# Fitting a minibinder to a GntR family regulator

The surface this binder covers is largely helical, with loops between the helices, and it mixes aromatic and aliphatic side chains with charged ones. It belongs to the target, a GntR family transcriptional regulator from Bacillales. The binder, an 83-residue minibinder, meets it with two helices.

Target sequence: MNVKQSNLRSVRDQIYYFLMEDIMKFRLVPGTHISEKEISERYEVSRTPVREAFLQLSKEGLLEIYPQKGTRVSLIDLNLVEEARFMRENLEKAVAELACEEFSDEAMLELERNLKMQEMSIEQKNYESLFDLDEAFHKTIFEGCRKSNIWSVIQQMNVPFRRIRFLRLAADFNWNTIYQQHAAIAEAIKSKQPTEARRIAEEHLKLVIVDKEMLIEEFPGYFKK

Starting binder sequence: MRREKRREVEEEYEKFKEEAQKDYKEAEQEVEKIYKEAMENAGKEKRKEVLILYFAVRDEISAVFERPMIRAFMLYEELLKKL

The two are predicted to dock like this:
């Protein structure tokens, strides 16, 4: 499920994509020190495309470059998490409501397939798949309403939110509540219940707040003050 | 023919990517199973240590797969330039 690999047109883009994925999925944890030299050696490439990828990641707030002290994977900024959550809550509840009026049959079928795959992944304890299926589930709702460009905009600001969600998933093996909320959203759309779809989507996107204090206490070094 | 050779190079690269992605997913699934079992057996005081180790193992696994993906892309670009 490497959705964006088809857009990778240069060595720089490949490096950027892999580092972004590694940061998002805690392969490179917050606070990790990295250097252009280390990454050049890791990938056996020259330093130029690595420097370009670092600059882009820095512009996006995912790397922090400190003169004479090196480069660090950014800590999770809880203000950015809340901004992304606020954006997603308000857009997704509106789209869930809209999906009850105009939603393609193809998208409805894809939601149902996605839910089946989520159920199987829970049984197999495959949470890497669950993380990707969660993103795909929400994307499909936007696509079914012809709001794919809005989903693309969401992705530009979504990494802090996805980072804390990955950490929560990895630390908490109970995905059943999330799955049940996904299933309830899909059922409300299928049954054309716009008020219910909106309500469930809102509740779903508010759950991040409940867990953050526990994660901050467990991993204080991963979070910006 | 030049077009035919370009298509062959593109098809070989795409096949490599698909096989590498499959191998990567299989490796991650195996690590997830081991991690899950370790977490179930660890008790509360050791869960953080197991999670941190899990992240470190995932870093190592991703590096093993990312390097050849980048090297294959570089070879692919080089071959296309010669066509």
């Amino acid at each position: 499920m490497n959705v964006k690999q088809s857009n990778l047109r240069s060595v720089r883009d490949q490096i950027y994509y892999f580092l972004m994925e590694d940061i998002m999925k805690f392969r490179l944890v917050p606070g990790t020190h990295i250097s252009e030299k280390e990454i050049s050696e890791r990938y056996e490439v020259s330093r130029t495309p690595v420097r370009e990828a670092f600059l882009q990641l820095s512009k996006e707030g995912l790397l922090e470059i400190y003169p004479q002290k090196g480069t660090r994977v950014s800590l999770i900024d809880l203000n950015l998490v809340e901004e992304a959550r606020f954006m997603r809550e308000n857009l997704e509840k509106a789209v869930a409501e809209l999906a009850c009026e105009e939603f393609s049959d193809e998208a409805m079928l894809e939601l149902e397939r996605n839910l089946k795959m989520q159920e199987m992944s829970i049984e197999q304890k495959n949470y890497e798949s669950l993380f990707d299926l969660d993103e795909a589930f929400h994307k499909t709702i936007f696509e079914g309403c012809r709001k794919s460009n809005i989903w693309s905009v969401i992705q530009q600001m979504n990494v802090p939110f996805r980072r804390i969600r990955f950490l929560r998933l990895a630390a908490d093996f109970n995905w059943n509540t999330i799955y049940q909320q996904h299933a309830a959203i899909a059922e409300a759309i299928k049954s054309k219940q716009p008020t219910e779809a909106r309500r469930i989507a809102e509740e779903h996107l508010k759950l991040v707040i409940v867990d953050k204090e526990m994660l901050i206490e467990e991993f204080p070094g991963y979070f910006k003050k | 023919m030049r077009r035919e050779k370009r298509r062959e190079v593109e098809e070989e690269y795409e096949k490599f990517k698909e096989e590498a992605q499959k191998d990567y997913k299989e490796a991650e699934q195996e690590v997830e199973k081991i991690y899950k079992e370790a977490m179930e057996n660890a008790g509360k005081e050791k869960r953080k240590e197991v999670l941190i180790l899990y992240f470190a193992v995932r870093d190592e696994i991703s590096a093993v797969f990312e390097r050849p993906m980048i090297r294959a892309f570089m070879l692919y670009e080089e071959l296309l330039k010669k066509l």

All structures here are computed, as are the binding outcomes judged from them; nothing is measured. Each variant makes one change to the binder and is compared with the running best, initially the starting design.

## 1. Gln29→Met

Problem: Does Gln29→Met, in helix 1, weaken or strengthen the binder's grip?

Solution: Neither; the predicted grip is essentially unchanged. Glutamine only grazes target Asn126, whereas methionine rests against it and Gln124. Elsewhere, binder Gln21 loses its hydrogen bond to target Gln5. Packing against polar side chains may offer little reward, and the change is not kept.

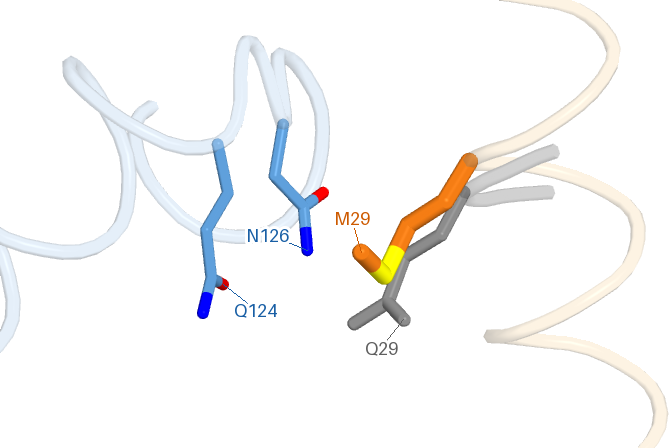
Gln29→Met beside target Gln124 and Asn126, with the old side chain gray, the new one orange and target residues blue. These views use one predicted model apiece and draw its polar contacts as dashes; some don't hold up in repeat predictions, and the text doesn't count them.

## 2. Tyr54→Phe

Problem: Would Tyr54→Phe, in helix 2, tighten or loosen the grip?

Solution: Loosen it greatly, the prediction says. Tyrosine makes only slight contact with target Tyr127, yet with phenylalanine the binder cannot be placed with confidence. The missing hydroxyl seems to matter, although the starting contacts do not explain so large a loss. Tyrosine stays.

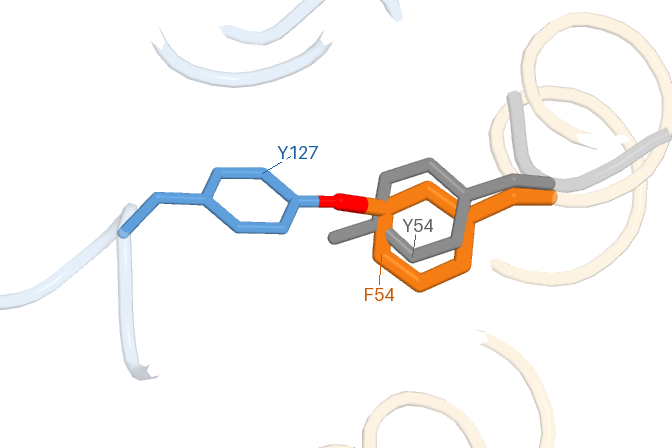
Tyr54→Phe, shown with target Tyr127.

## 3. Tyr35→Ile

Problem: Would the Tyr35→Ile variant, in helix 1, hurt the binder's grip?

Solution: No, binding is expected to hold steady. Tyrosine lies against target Tyr127 and Phe173 and hydrogen-bonds to the backbone of Ala170; isoleucine has no lasting contact. A new salt bridge from binder Arg71 to target Glu44 may partly compensate. The running best is unchanged.

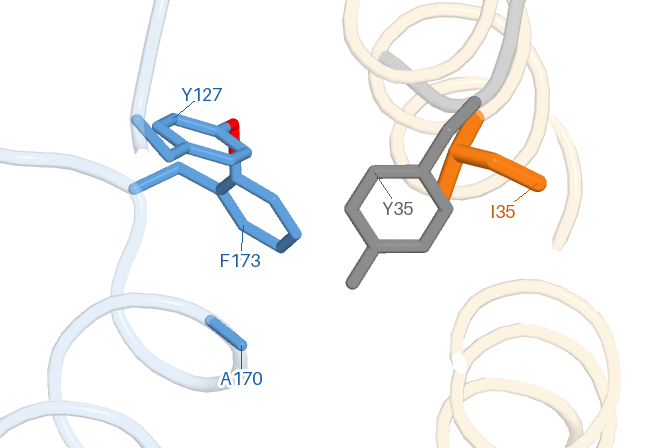
Tyr35→Ile among target Tyr127, Ala170 and Phe173.

## 4. Gln21→Gly

Problem: Does Gln21→Gly, in helix 1, weaken or strengthen the grip?

Solution: Neither; modelled binding is about the same. Glycine gives up the hydrogen bond to target Gln5, suggesting that this bond is worth little, as is common when water can substitute. The change is not carried forward.

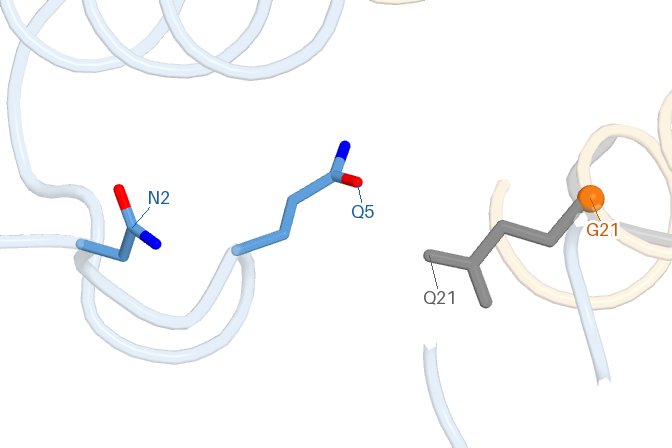
Gln21→Gly, shown with target Asn2 and Gln5.

## 5. Tyr24→Glu

Problem: Would Tyr24→Glu, in helix 1, tighten or loosen the grip?

Solution: Loosen it, by prediction. Tyrosine both leans on target Arg27 and hydrogen-bonds to it. Glutamate, despite its complementary charge, makes no stable contact, perhaps because it is too short. Binder Tyr35 and Met39 also lose their packing against target Phe173. Tyrosine is retained.

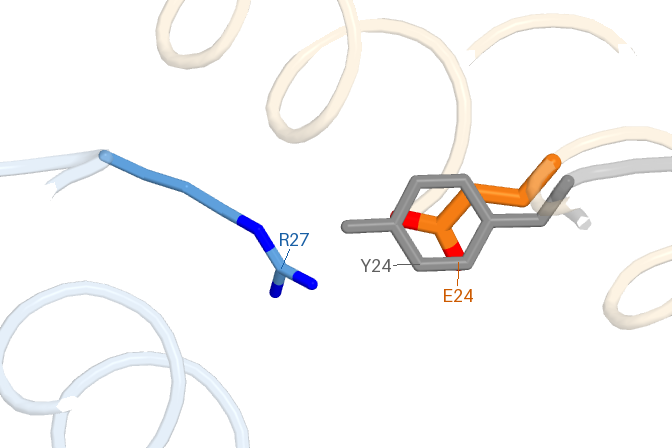
Tyr24→Glu, shown with target Arg27.

## 6. Ala63→Leu

Problem: Would the Ala63→Leu variant, in helix 2, hurt the grip?

Solution: No, computed binding holds steady. Leucine keeps alanine's contact with target Arg42 and also reaches Tyr43, while binder Phe65 meets target Phe18. Contacts lost with target Gln5 and Val45 may cancel these gains. The starting design remains the running best.

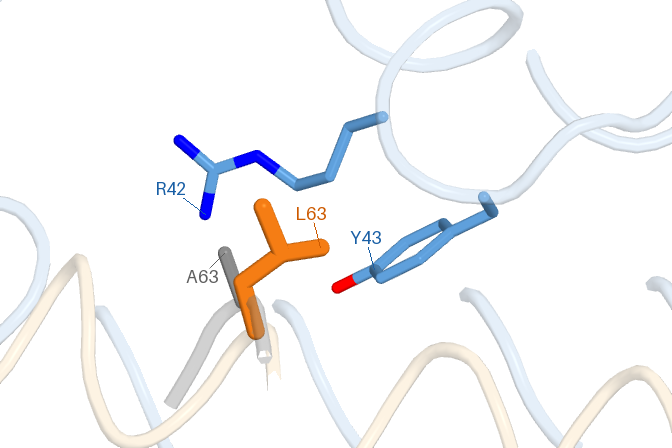
Ala63→Leu beside target Arg42 and Tyr43.

## 7. Lys25→Arg

Problem: Does Lys25→Arg, in helix 1, weaken or strengthen the grip?

Solution: Neither, as predicted binding hardly moves. Lysine just brushes target Met1, and arginine finds no steady partner. Exchanging positive side chains at the fringe of the interface probably alters little. Lysine stays.

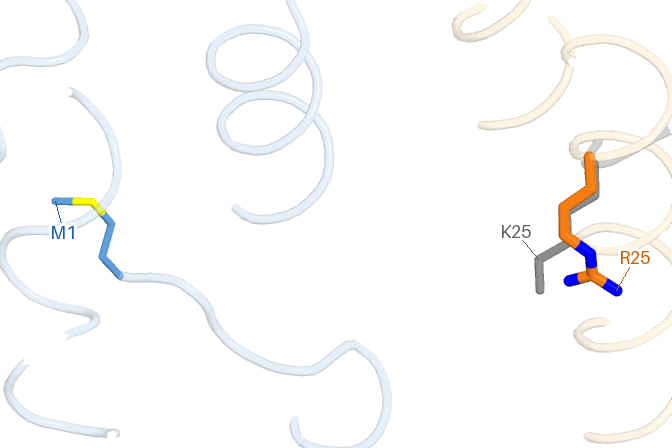
Lys25→Arg, shown with target Met1.

## 8. Glu77→Leu

Problem: Would Glu77→Leu, in helix 2, tighten or loosen the grip?

Solution: It is expected to loosen it. Glutamate skims target Arg9, Ser10 and Val11, while leucine skims only Val11. Such faint contacts explain little, though a longer-range attraction to target Arg9 may be lost with the negative charge. The change is dropped.

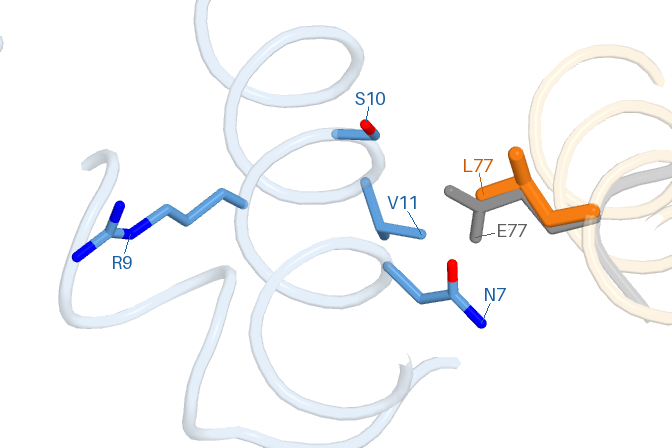
Glu77→Leu near target Asn7, Arg9, Ser10 and Val11.

## 9. Met39→Gln

Problem: Would the Met39→Gln variant, in helix 1, hurt the grip?

Solution: Yes, it weakens predicted binding sharply. Methionine sits against target Phe173, a contact that the similarly sized but polar glutamine does not hold. The aromatic ring probably prefers a nonpolar neighbor. Binder Asp59 also comes close to the like-charged target Asp22, which may add to the cost. Methionine stays.

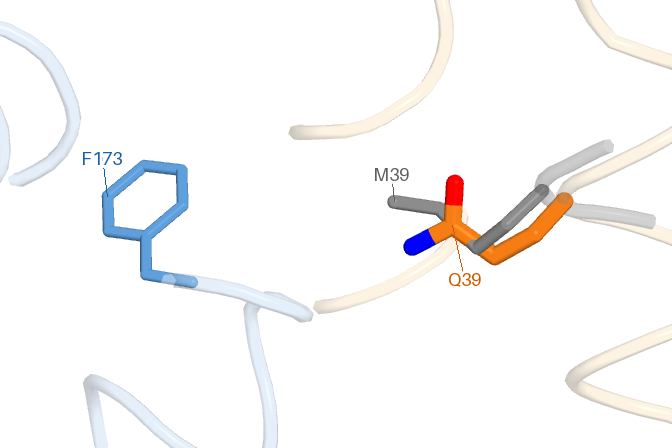
Met39→Gln, shown with target Phe173.

## 10. Asp59→Leu

Problem: Does Asp59→Leu, in helix 2, weaken or strengthen the grip?

Solution: It strengthens the predicted grip, and this variant becomes the running best. Aspartate touches target Arg27 and forms a salt bridge with Arg42. Leucine gives up the bridge and nestles against target Arg27 and Leu28.

Nearby, binder Ser62 gains a hydrogen bond to target Asp22 and binder Phe65 meets target Phe18, although binder Ala63 slips away from target Arg42. Nonpolar packing, with less negative charge near target Asp22, plausibly outweighs the salt bridge.

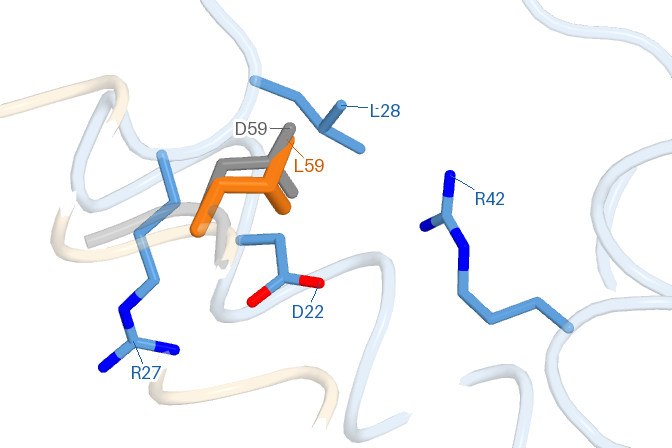
Asp59→Leu among target Asp22, Arg27, Leu28 and Arg42.

## 11. Tyr13→Arg

Problem: Would Tyr13→Arg, in helix 1, tighten or loosen the grip?

Solution: Loosen it greatly, in the model. Tyrosine has only a glancing contact with target Gln14, and arginine has no steady one. Hydrogen bonds disappear between binder Ser62 and target Asp22, and between binder Arg71 and the backbone of target Glu44. The local contacts do not account for the loss, so the effect may be indirect, through how the helices sit. Tyrosine is kept.

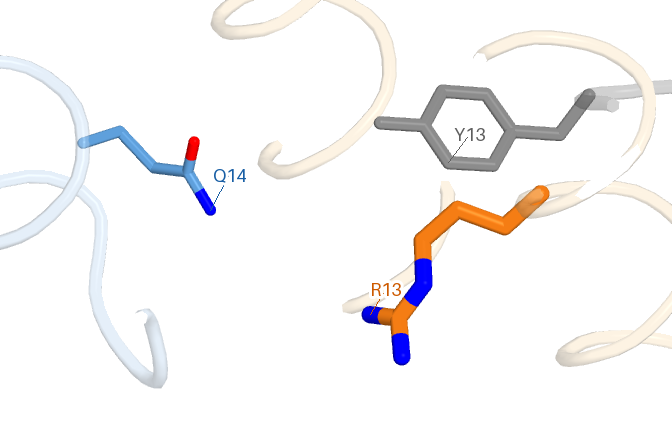
Tyr13→Arg, shown with target Gln14.

## 12. Ile70→Trp

Problem: Would the Ile70→Trp variant, in helix 2, hurt the grip?

Solution: Yes, predicted binding is far weaker. Isoleucine fits against target Phe18 and Tyr43, whereas with tryptophan no reliable bound arrangement emerges. The bulky indole is probably too large for this hydrophobic site. Isoleucine stays.

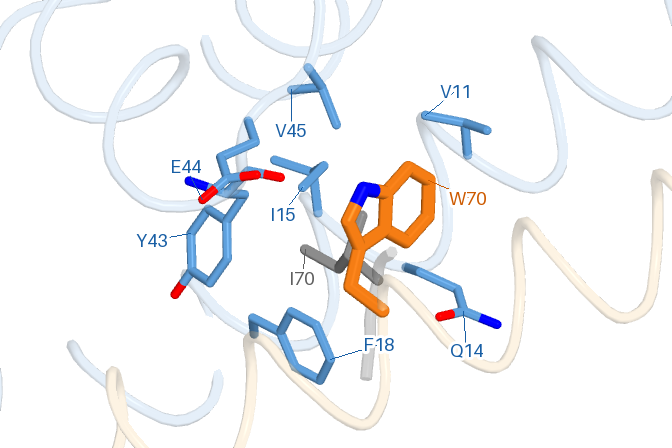
Ile70→Trp amid target residues including Val11, Ile15, Phe18 and Tyr43.

## 13. Ala63→Ile

Problem: Does Ala63→Ile, in helix 2, weaken or strengthen the grip?

Solution: It strengthens the computed grip, and the change joins Asp59→Leu in the running best. Alanine by now scarcely reaches target Arg42. Isoleucine restores that packing, and binder Arg58 also settles against target Lys25.

The larger side chain may fill a gap, but size alone is an incomplete explanation, since leucine here brings no gain in variant 6. That variant still has Asp59 in the binder, so either side-chain shape or the altered surroundings could make the difference.

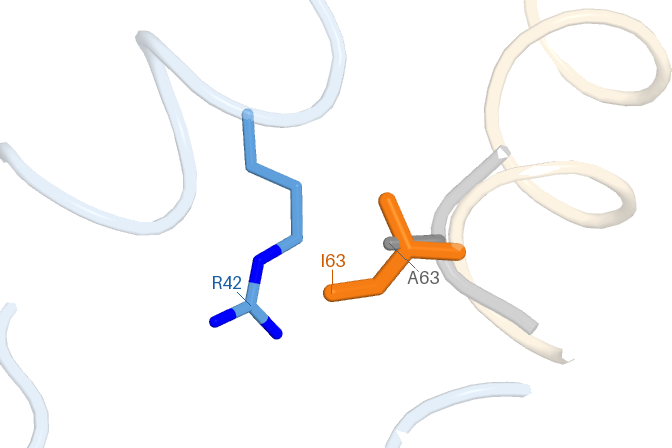
Ala63→Ile beside target Arg42.

## 14. Leu75→Lys

Problem: Would Leu75→Lys, in helix 2, tighten or loosen the grip?

Solution: Likely neither, according to the prediction. Neither side chain holds a contact with the target, which probably explains why the added charge is tolerated. The change is not adopted.

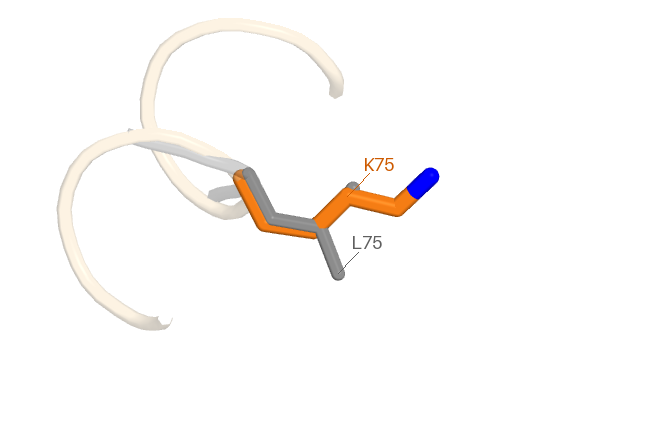
Leu75→Lys, with no target residue near enough to be drawn.

## 15. Phe55→Trp

Problem: Would the Phe55→Trp variant, in helix 2, hurt the grip?

Solution: No, binding is predicted to hold steady. Tryptophan keeps phenylalanine's contacts with target Phe26, Val29, Leu167 and Ala170, adds Tyr222 and hydrogen-bonds to Tyr127. Other contacts shift: target Arg27 gains a hydrogen bond from binder Ser62 but loses the one from binder Tyr24. Gains and losses appear to balance, and phenylalanine stays.

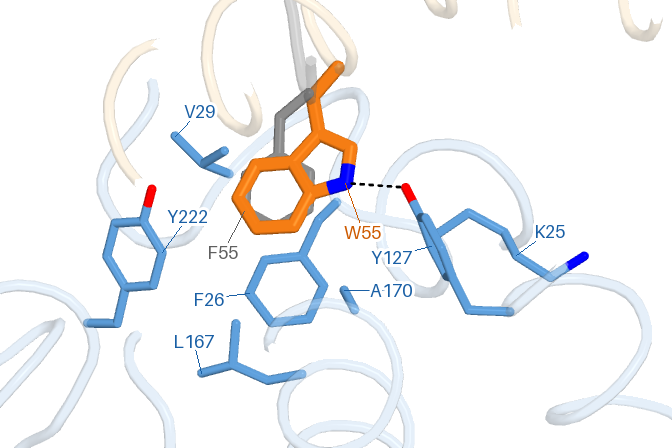
Phe55→Trp among target residues including Phe26, Val29, Tyr127, Leu167, Ala170 and Tyr222.

## The resulting design

The overall best carries Asp59→Leu + Ala63→Ile. Its predicted binding is far better than that of the start, and its interface is modelled with confidence.

Final binder sequence: MRREKRREVEEEYEKFKEEAQKDYKEAEQEVEKIYKEAMENAGKEKRKEVLILYFAVRLEISIVFERPMIRAFMLYEELLKKL

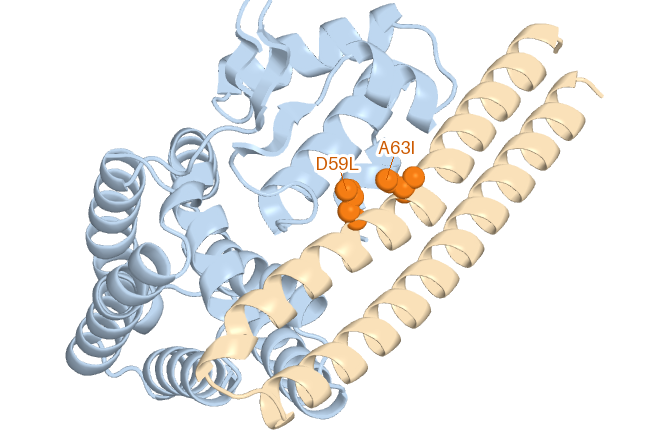
The whole final complex, with the target pale blue, the binder pale orange and side chains that differ from the start as orange spheres.

## What this target wants from a binder

The predictions favor well-fitted nonpolar side chains along binder helix 2: leucine at 59 against target Arg27 and Leu28, and, alongside it, isoleucine at 63 against target Arg42. Arginine offers a packing surface as well as a charge. Binder position 70 suits a compact hydrophobic side chain against target Phe18 and Tyr43, while position 55 accepts either phenylalanine or tryptophan.

They also favor keeping binder Met39 against target Phe173 and binder Tyr24 against target Arg27. Binder Tyr13, Tyr54 and Glu77 are worth preserving despite faint contacts when tested; in the final model, Tyr54 hydrogen-bonds to target Tyr127.

The changes to avoid in the binder, by these predictions, are great bulk at 70, a polar amide at 39, a charged replacement for tyrosine at 13 or 24, and loss of the hydroxyl at 54 or the acid at 77. Binder positions 21, 25, 29, 35 and 75 tolerate the changes tried but gain nothing in predicted binding.